Scientist: The target is the toxin co-regulated pilus biosynthesis protein Q C-terminal domain-containing protein from Janthinobacterium sp. PC23-8.

Target sequence: MPVSFNLEEDARFETSLESLHKSQAVKVINTLQQIQQAAFLWDDFARNFKWQALSITGSDTYPGANALYGFQIVIDDIGTQMEVIGYTYNEQVIVCSIARPA

Starting nanobody sequence: QVQLQESGGGLVQAGGSLRLSCAASGSTSGIRAMGWYRQAPGKEREFVAGIVGPSLPFYADSVKGRFTISRDNDTVYLQMNSLKPEDTAVYYCAASRRLLVGRPSDWDYWGQGTQVTVSS

A model of the two together, with the target as the first chain:
């Protein structure tokens, strides 16, 4: 199955979108749509976006997840990066938050 | 189950304005996106404008600067200014429980459409 996103299961994603300027939030949505439409297989997705396990446990910051993963997206032509945090469930990425990288 | 009812279509001269409304009723609490598509005779249905999540607006290039989408609760509005004969079409309201709605198949609910006719 190609990689797809679920942005609705975890309400924290919409909350994190509200913390961005609207122009950046629009670019985040467009970028996630483009990635989903590209229909990456999981190995290709992991390689292209560096989908990696985080050292954070789900019990502290993101309760309800067994393990958290992160990946980075570039949202504009000047190279602005955002970190996407989520987990896999039912062959989708359940997205928990979006933020600027540390 | 969600039902969508459009209003505000009609006949207008080129350069004029119209405001479309679409009211959603039923189980509306899960709607994450509302928007508008249009279809001219002999053409495929095309995206016009959408409003997603915390009121994030998206527009087709052909309407940017002339059309404005807005949402108030379960009603979405499309303000259409500087109308051209090329804008003549049936306008369909659509809604989705998803935030990623890049294709017509991503929209869960559709209205019956309202005719907009722009005369020269």
């Amino acid at each position: 199955m190609p990689v797809s996103f679920n942005l609705e299961e975890d309400a924290r994603f919409e909350t994190s979108l509200e913390s961005l300027h609207k122009s950046q939030a629009v670019k985040v949505i467009n970028t996630l749509q483009q990635i989903q439409q590209a229909a990456f297989l999981w190995d290709d997705f992991a390689r292209n976006f560096k989908w990696q396990a985080l050292s954070i446990t789900g019990s502290d910051t993101y309760p309800g997840a067994n393990a958290l993963y992160g990946f980075q997206i570039v949202i504009d032509d000047i190279g602005t990066q955002m970190e996407v945090i989520g987990y896999t469930y039912n062959e989708q990425v359940i997205v928990c938050s979006i933020a600027r990288p540390a | 189950q969600v039902q969508l009812q459009e209003s505000g279509g009609g006949l207008v001269q080129a350069g004029g304005s119209l405001r479309l409304s679409c009211a959603a009723s039923g189980s509306t609490s899960g709607i994450r996106a509302m928007g508008w598509y249009r279809q001219a005779p002999g053409k495929e249905r095309e995206f016009v404008a959408g409003i997603v999540g915390p009121s994030l607006p998206f527009y087709a290039d052909s309407v940017k600067g002339r059309f404005t989408i807005s949402r108030d609760n379960d009603t979405v509005y499309l303000q259409m200014n500087s109308l051209k004969p090329e804008d003549t079409a049936v306008y369909y309201c659509a809604a989705s429980r998803r935030l990623l709605v890049g294709r017509p198949s991503d929209w869960d609910y559709w209205g019956q459409g309202t005719q907009v006719t722009v005369s020269s």

Every structure and binding outcome here is a computed prediction, not a measurement.

The first mutant combines p.Ser55Trp and p.Leu99His. The binder's Ser55, in CDR2, grazes target Lys22. Its Leu99, in CDR3, rests against target Leu7, Phe13 and Glu14 and makes a backbone hydrogen bond to Glu8. What happens?

Colleague: The pair is predicted to diminish binding greatly, so the starting design stays. The nanobody can no longer be placed reliably on the target. Polar histidine may suit that largely hydrophobic patch poorly, and tryptophan may be too bulky, but their effects cannot be separated here.

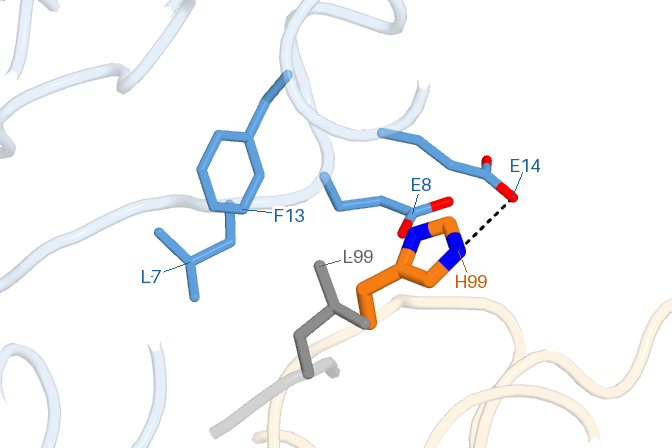
Binder p.Leu99His beside target Leu7, Glu8, Phe13 and Glu14, with the old side chain gray, the new one orange and target residues blue. Only one of the repeated predictions is pictured each time, with dashes for its possible hydrogen bonds; the text counts only contacts that most of the models share.

Scientist: In CDR1, binder Arg32 lies against target Glu8 and Glu14, forming a salt bridge with the latter. What does p.Arg32Tyr do?

Colleague: It is predicted to diminish binding sharply, and no dependable bound arrangement emerges. Tyrosine is large and can hydrogen bond, but it lacks the positive charge that these glutamates probably call for.

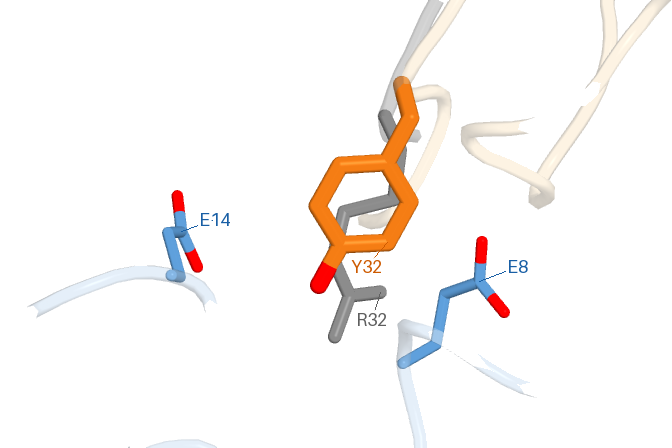
Binder p.Arg32Tyr with target Glu8 and Glu14.

Scientist: How about p.Gly53Leu in CDR2? The glycine only brushes target Glu14.

Colleague: This mutation is predicted to boost binding and is carried forward in the best design so far. Leu53 settles against target Glu14. Elsewhere, binder Gly102 gains a backbone hydrogen bond to target Gln33, while binder Pro54 loses contact with target Glu18. Leucine plausibly fills space that glycine leaves empty, and it may also restrict the loop's flexibility.

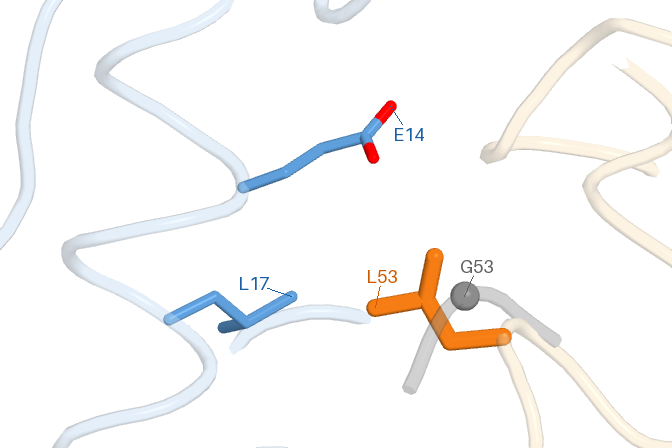
Binder p.Gly53Leu with target Glu14 and Leu17.

Scientist: On that background, take p.Arg32His with p.Leu99Phe. These replace the arginine paired with target Glu14 and the leucine against target Leu7, Phe13 and Glu14.

Colleague: Together they are predicted to diminish binding. Phe99 keeps the leucine's contacts and also leans on target Glu8, but His32 hardly reaches the glutamates and forms no salt bridge. Binder Leu56 picks up target Leu17, while binder Arg98 leaves target Glu8. The shorter, mostly neutral histidine is a likely cause, though phenylalanine could contribute.

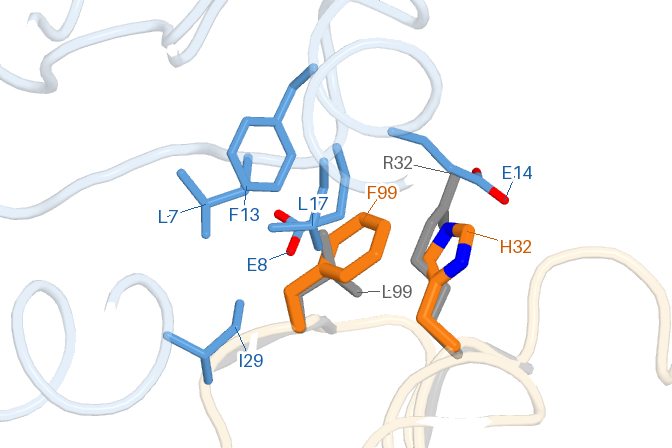
Binder p.Arg32His and p.Leu99Phe with target Leu7, Glu8, Phe13, Glu14, Leu17 and Ile29.

Scientist: The binder's Arg98, in CDR3, sits against target Glu8. What comes of p.Arg98Tyr?

Colleague: Predicted binding is greatly diminished. Tyrosine still contacts Glu8, but the hydrogen bond from binder Gly102 to target Gln33 disappears. Touching the glutamate seems insufficient: a nearby positive charge may help even without a salt bridge, or arginine may support the loop's shape.

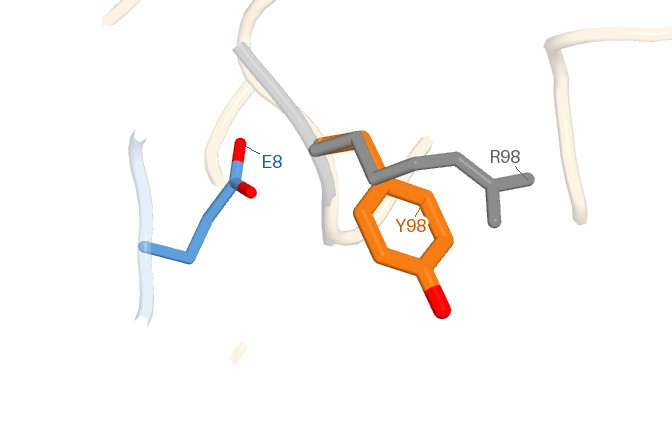
Binder p.Arg98Tyr with target Glu8.

Scientist: And p.Arg32Met, at the arginine that contacts target Glu8 and pairs with Glu14?

Colleague: That is predicted to diminish binding severely, leaving no trustworthy placement of the nanobody. Methionine is long and flexible like arginine but uncharged, which suggests that a similar shape cannot substitute for the salt bridge.

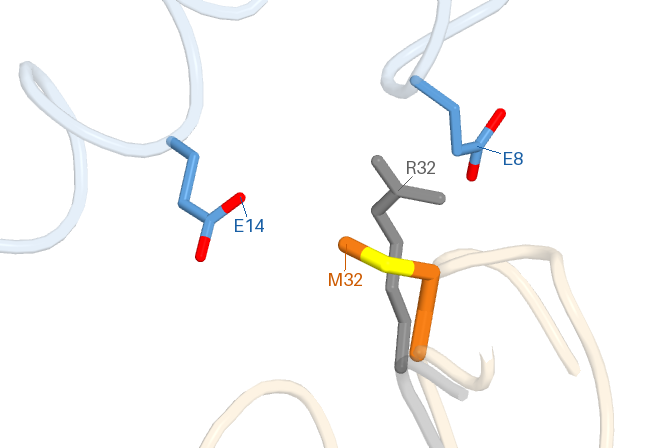
Binder p.Arg32Met with target Glu8 and Glu14.

Scientist: In the best design so far, CDR3's Leu100 nestles among target Phe5, Leu7, Ile29, Leu32 and Gln33. How does p.Leu100Ile fare?

Colleague: The swap is predicted to diminish binding by a wide margin. Ile100 retains target Leu7, Leu32 and Gln33 but loses Phe5 and Ile29. Isoleucine has the same atoms as leucine but branches closer to the backbone, so this pocket appears to select for shape as well as hydrophobicity.

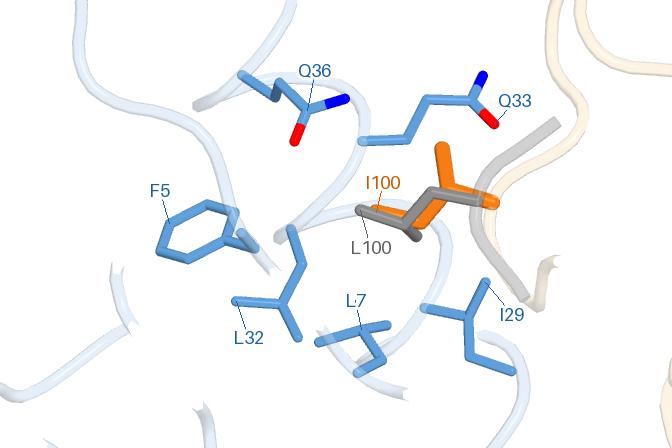
Binder p.Leu100Ile with target Phe5, Leu7, Ile29, Leu32, Gln33 and Gln36.

Scientist: What about p.Arg32Lys, again replacing the arginine against target Glu8 and Glu14?

Colleague: Binding is predicted to stay about the same, and arginine is retained. Lysine preserves the salt bridge to Glu14 but not the contact with Glu8. Binder Arg98 also loses target Glu8, binder Leu99 loses target Glu14, and binder Gly102 loses its bond to target Gln33. Since these losses are tolerated, positive charge looks like the main requirement at this position.

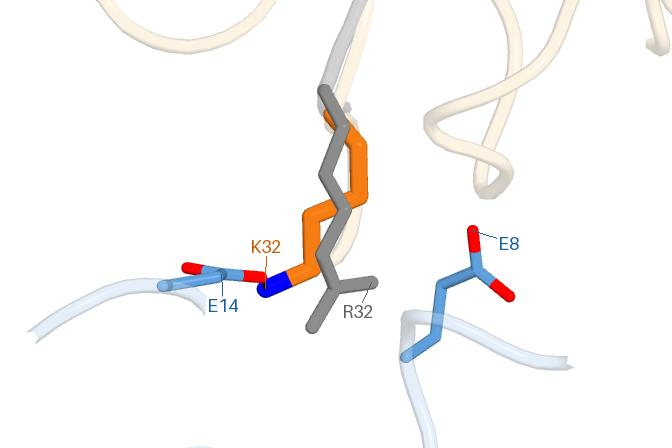
Binder p.Arg32Lys with target Glu8 and Glu14.

Scientist: CDR3's Arg97 makes only glancing contact with target Glu8. What is the effect of p.Arg97Ser?

Colleague: It leaves predicted binding essentially unchanged and is not adopted. Serine has the same marginal contact, so this arginine probably contributes little to the interface.

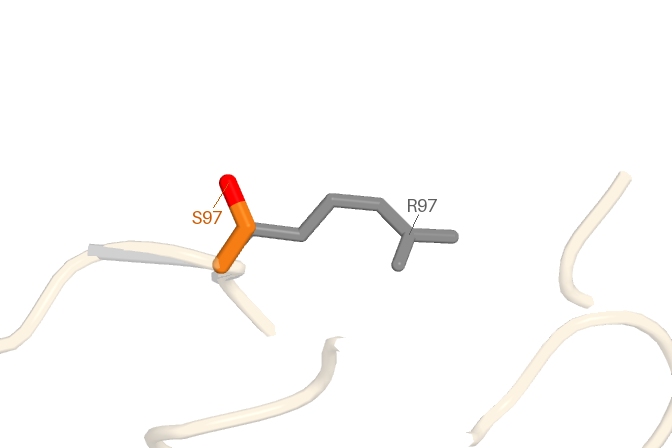
Binder p.Arg97Ser, with no target residue near enough to be drawn.

Scientist: Another mutant joins p.Pro57Ala in CDR2 with p.Arg98Ser. The proline skims target Val26, and the arginine rests on target Glu8.

Colleague: This combination is predicted to diminish binding heavily. Ala57 remains at the fringe of Val26, while Ser98 scarcely reaches Glu8. Losing the positive charge would fit the tyrosine result at position 98, although removing proline could also loosen CDR2.

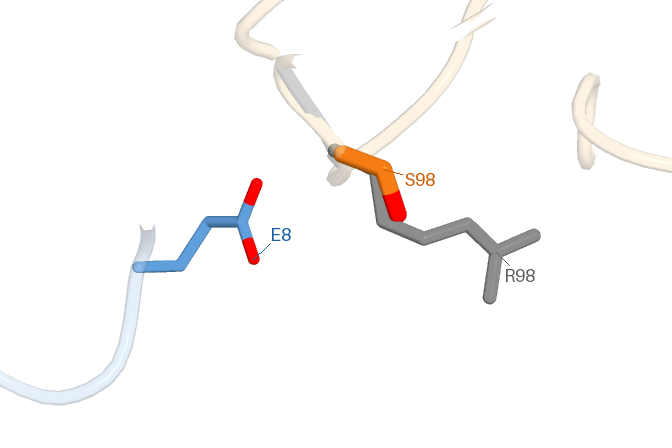
Binder p.Arg98Ser with target Glu8.

Scientist: Consider p.Phe58Tyr with p.Arg103Lys. CDR2's Phe58 lies on target Val26, Ile29 and Asn30, while CDR3's Arg103 has no consistent target contact.

Colleague: The prediction is for strongly diminished binding. Tyr58 keeps those contacts and adds a hydrogen bond to the backbone of target Val26, and Lys103 stays unengaged. Binder Gly102 loses its bond to target Gln33. Accommodating the hydroxyl may cost more than its new bond returns, but neither mutation can be blamed alone.

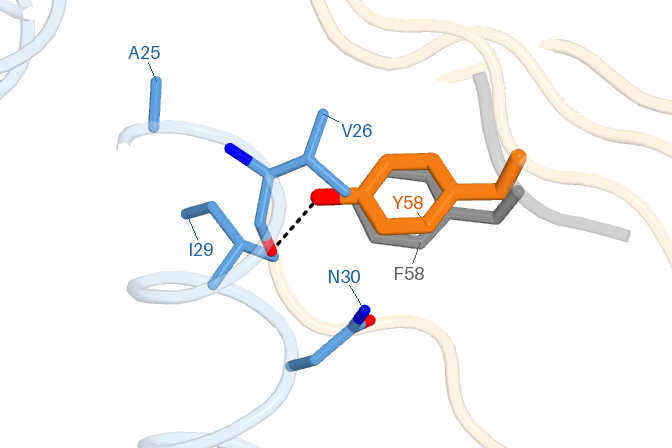
Binder p.Phe58Tyr with target Ala25, Val26, Ile29 and Asn30.

Scientist: What of p.Ser55Thr with p.Leu56Met in CDR2? In the best design so far, the serine rests against target Lys22, and the leucine against target Lys22, Ala25 and Val26.

Colleague: They are predicted to diminish binding. Thr55 only grazes Lys22, and Met56 trades Lys22 for target Ile29 while keeping Ala25 and Val26. Binder Arg98 also loses target Glu8. A looser fit around Lys22 may be responsible, through either mutation or both.

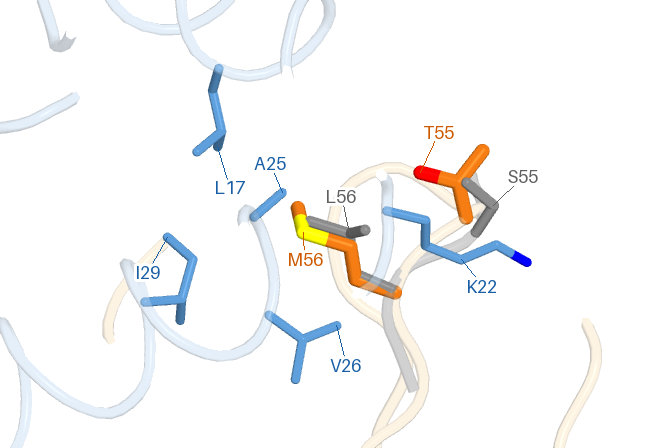
Binder p.Ser55Thr and p.Leu56Met with target Leu17, Lys22, Ala25, Val26 and Ile29.

Scientist: Suppose p.Phe58Leu replaces the ring that covers target Val26, Ile29 and Asn30?

Colleague: Binding is predicted to diminish steeply. Leu58 makes only faint contact with Val26 and Asn30 and misses Ile29, although binder Pro54 and Leu56 gain target Glu18 and Leu17, respectively. Leucine probably lacks the reach and broad face needed to cover this stretch of helix.

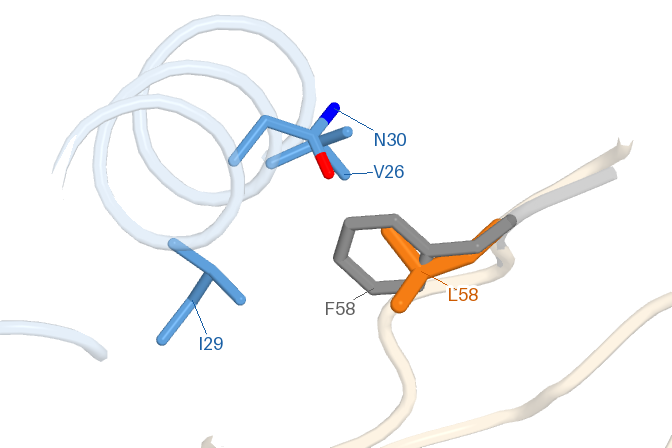
Binder p.Phe58Leu with target Val26, Ile29 and Asn30.

Scientist: What does p.Ser55Trp do on its own, at the serine against target Lys22?

Colleague: Alone, it is predicted to diminish binding greatly. Trp55 lies against target Leu17 and Glu18 and makes a backbone hydrogen bond to Lys22. However, binder Arg32 and Leu99 lose their packing against target Glu14, and binder Arg98 loses target Glu8. The bulky ring seems to gain local contacts by nudging the other loops out of place.

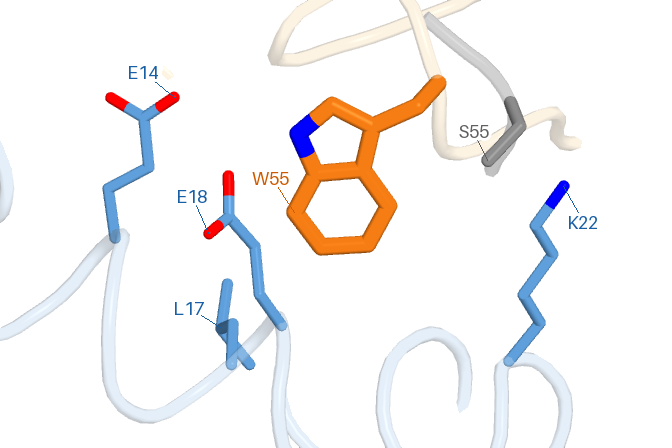
Binder p.Ser55Trp with target Glu14, Leu17, Glu18 and Lys22.

Scientist: And p.Leu100Asn, at the leucine surrounded by target Phe5, Leu7, Ile29, Leu32 and Gln33?

Colleague: This mutation is predicted to diminish binding drastically. The nanobody docks differently, with Asn100 against the target's own Leu54 and Ser55 and hydrogen bonded to that serine's backbone. A polar amide is probably a poor anchor for the original, mostly hydrophobic pocket.

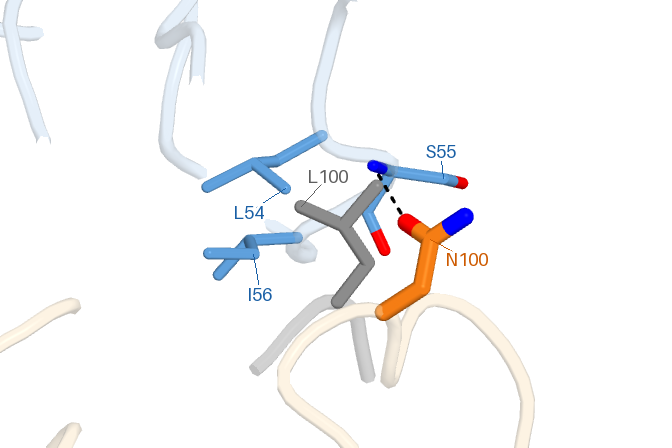
Binder p.Leu100Asn with target Leu54, Ser55 and Ile56, the old binder superimposed on the new pose.

Scientist: Binder Leu56 contacts target Lys22, Ala25 and Val26. How does p.Leu56Phe compare?

Colleague: It is predicted to diminish binding. Phe56 keeps those neighbors and adds target Leu17, Glu18 and Ile29, and binder Val52 also reaches Ile29. The contacts do not explain the result, and they show that a wider footprint need not improve a design.

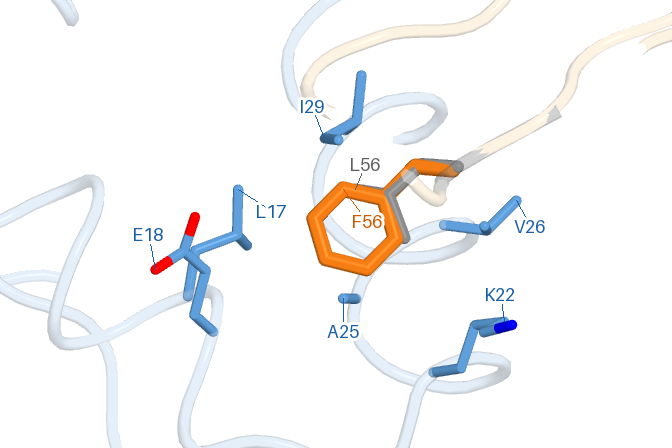
Binder p.Leu56Phe with target Leu17, Glu18, Lys22, Ala25, Val26 and Ile29.

Scientist: Take p.Pro54Lys in CDR2 with p.Arg103Leu in CDR3. Neither original residue has a lasting target contact in the best design so far. What follows?

Colleague: The pair is predicted to boost binding, and both mutations are kept. Lys54 makes no persistent contact, and Leu103 just brushes target Gln37, so direct contacts explain little. Altered loop flexibility or longer-range attraction between lysine and the target's glutamates might help, but neither mutation can take the credit alone.

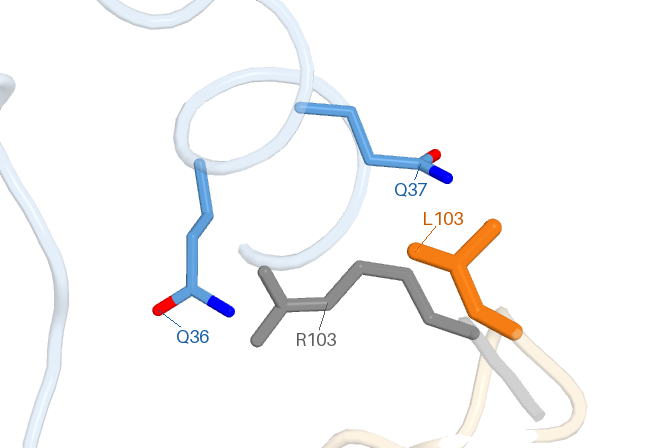
Binder p.Arg103Leu with target Gln36 and Gln37.

Scientist: Which design is best overall?

Colleague: The one carrying p.Gly53Leu, p.Pro54Lys and p.Arg103Leu. Together they are predicted to boost binding greatly over the start, with moderate confidence in the modelled interface.

Final sequence: QVQLQESGGGLVQAGGSLRLSCAASGSTSGIRAMGWYRQAPGKEREFVAGIVLKSLPFYADSVKGRFTISRDNDTVYLQMNSLKPEDTAVYYCAASRRLLVGLPSDWDYWGQGTQVTVSS

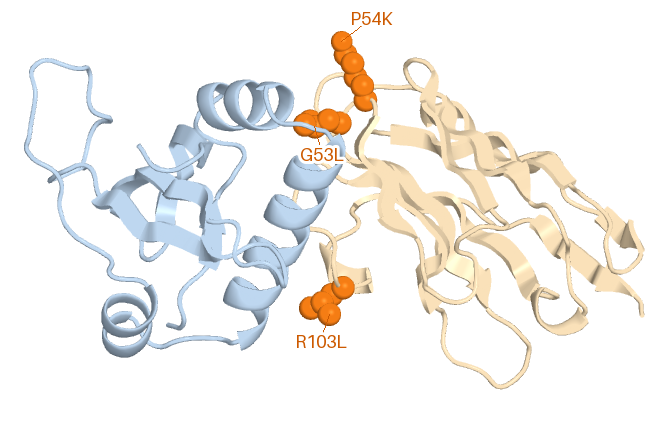
The whole final complex, with the target pale blue, the binder pale orange and side chains that differ from the start as orange spheres.

Scientist: So what does this target want from a binder?

Colleague: The predictions favor positive charge beside its glutamates and closely fitted hydrophobic side chains along its helices. Binder position 32 needs arginine or lysine to pair with target Glu14, and arginine is preferred at binder position 98, beside target Glu8. In CDR3, Leu99 covers target Leu7 and Phe13, Leu100 fills the pocket lined by target Phe5, Leu7, Ile29 and Leu32, and Gly102 makes a backbone hydrogen bond to target Gln33.

In CDR2, they favor leucine at 53 against target Glu14 and Glu18, a small serine at 55 by target Lys22, and Leu56 and Phe58 along the helix bearing target Val26. Binder Lys54 and Leu103 are favored as a pair, while position 97 tolerates serine.

The changes to avoid in the binder, by these predictions, are removing the charge at 32 or 98, altering the branching or adding polarity at 100, losing the ring at 58, and putting large aromatics at 55 or 56, even when they reach more of the target.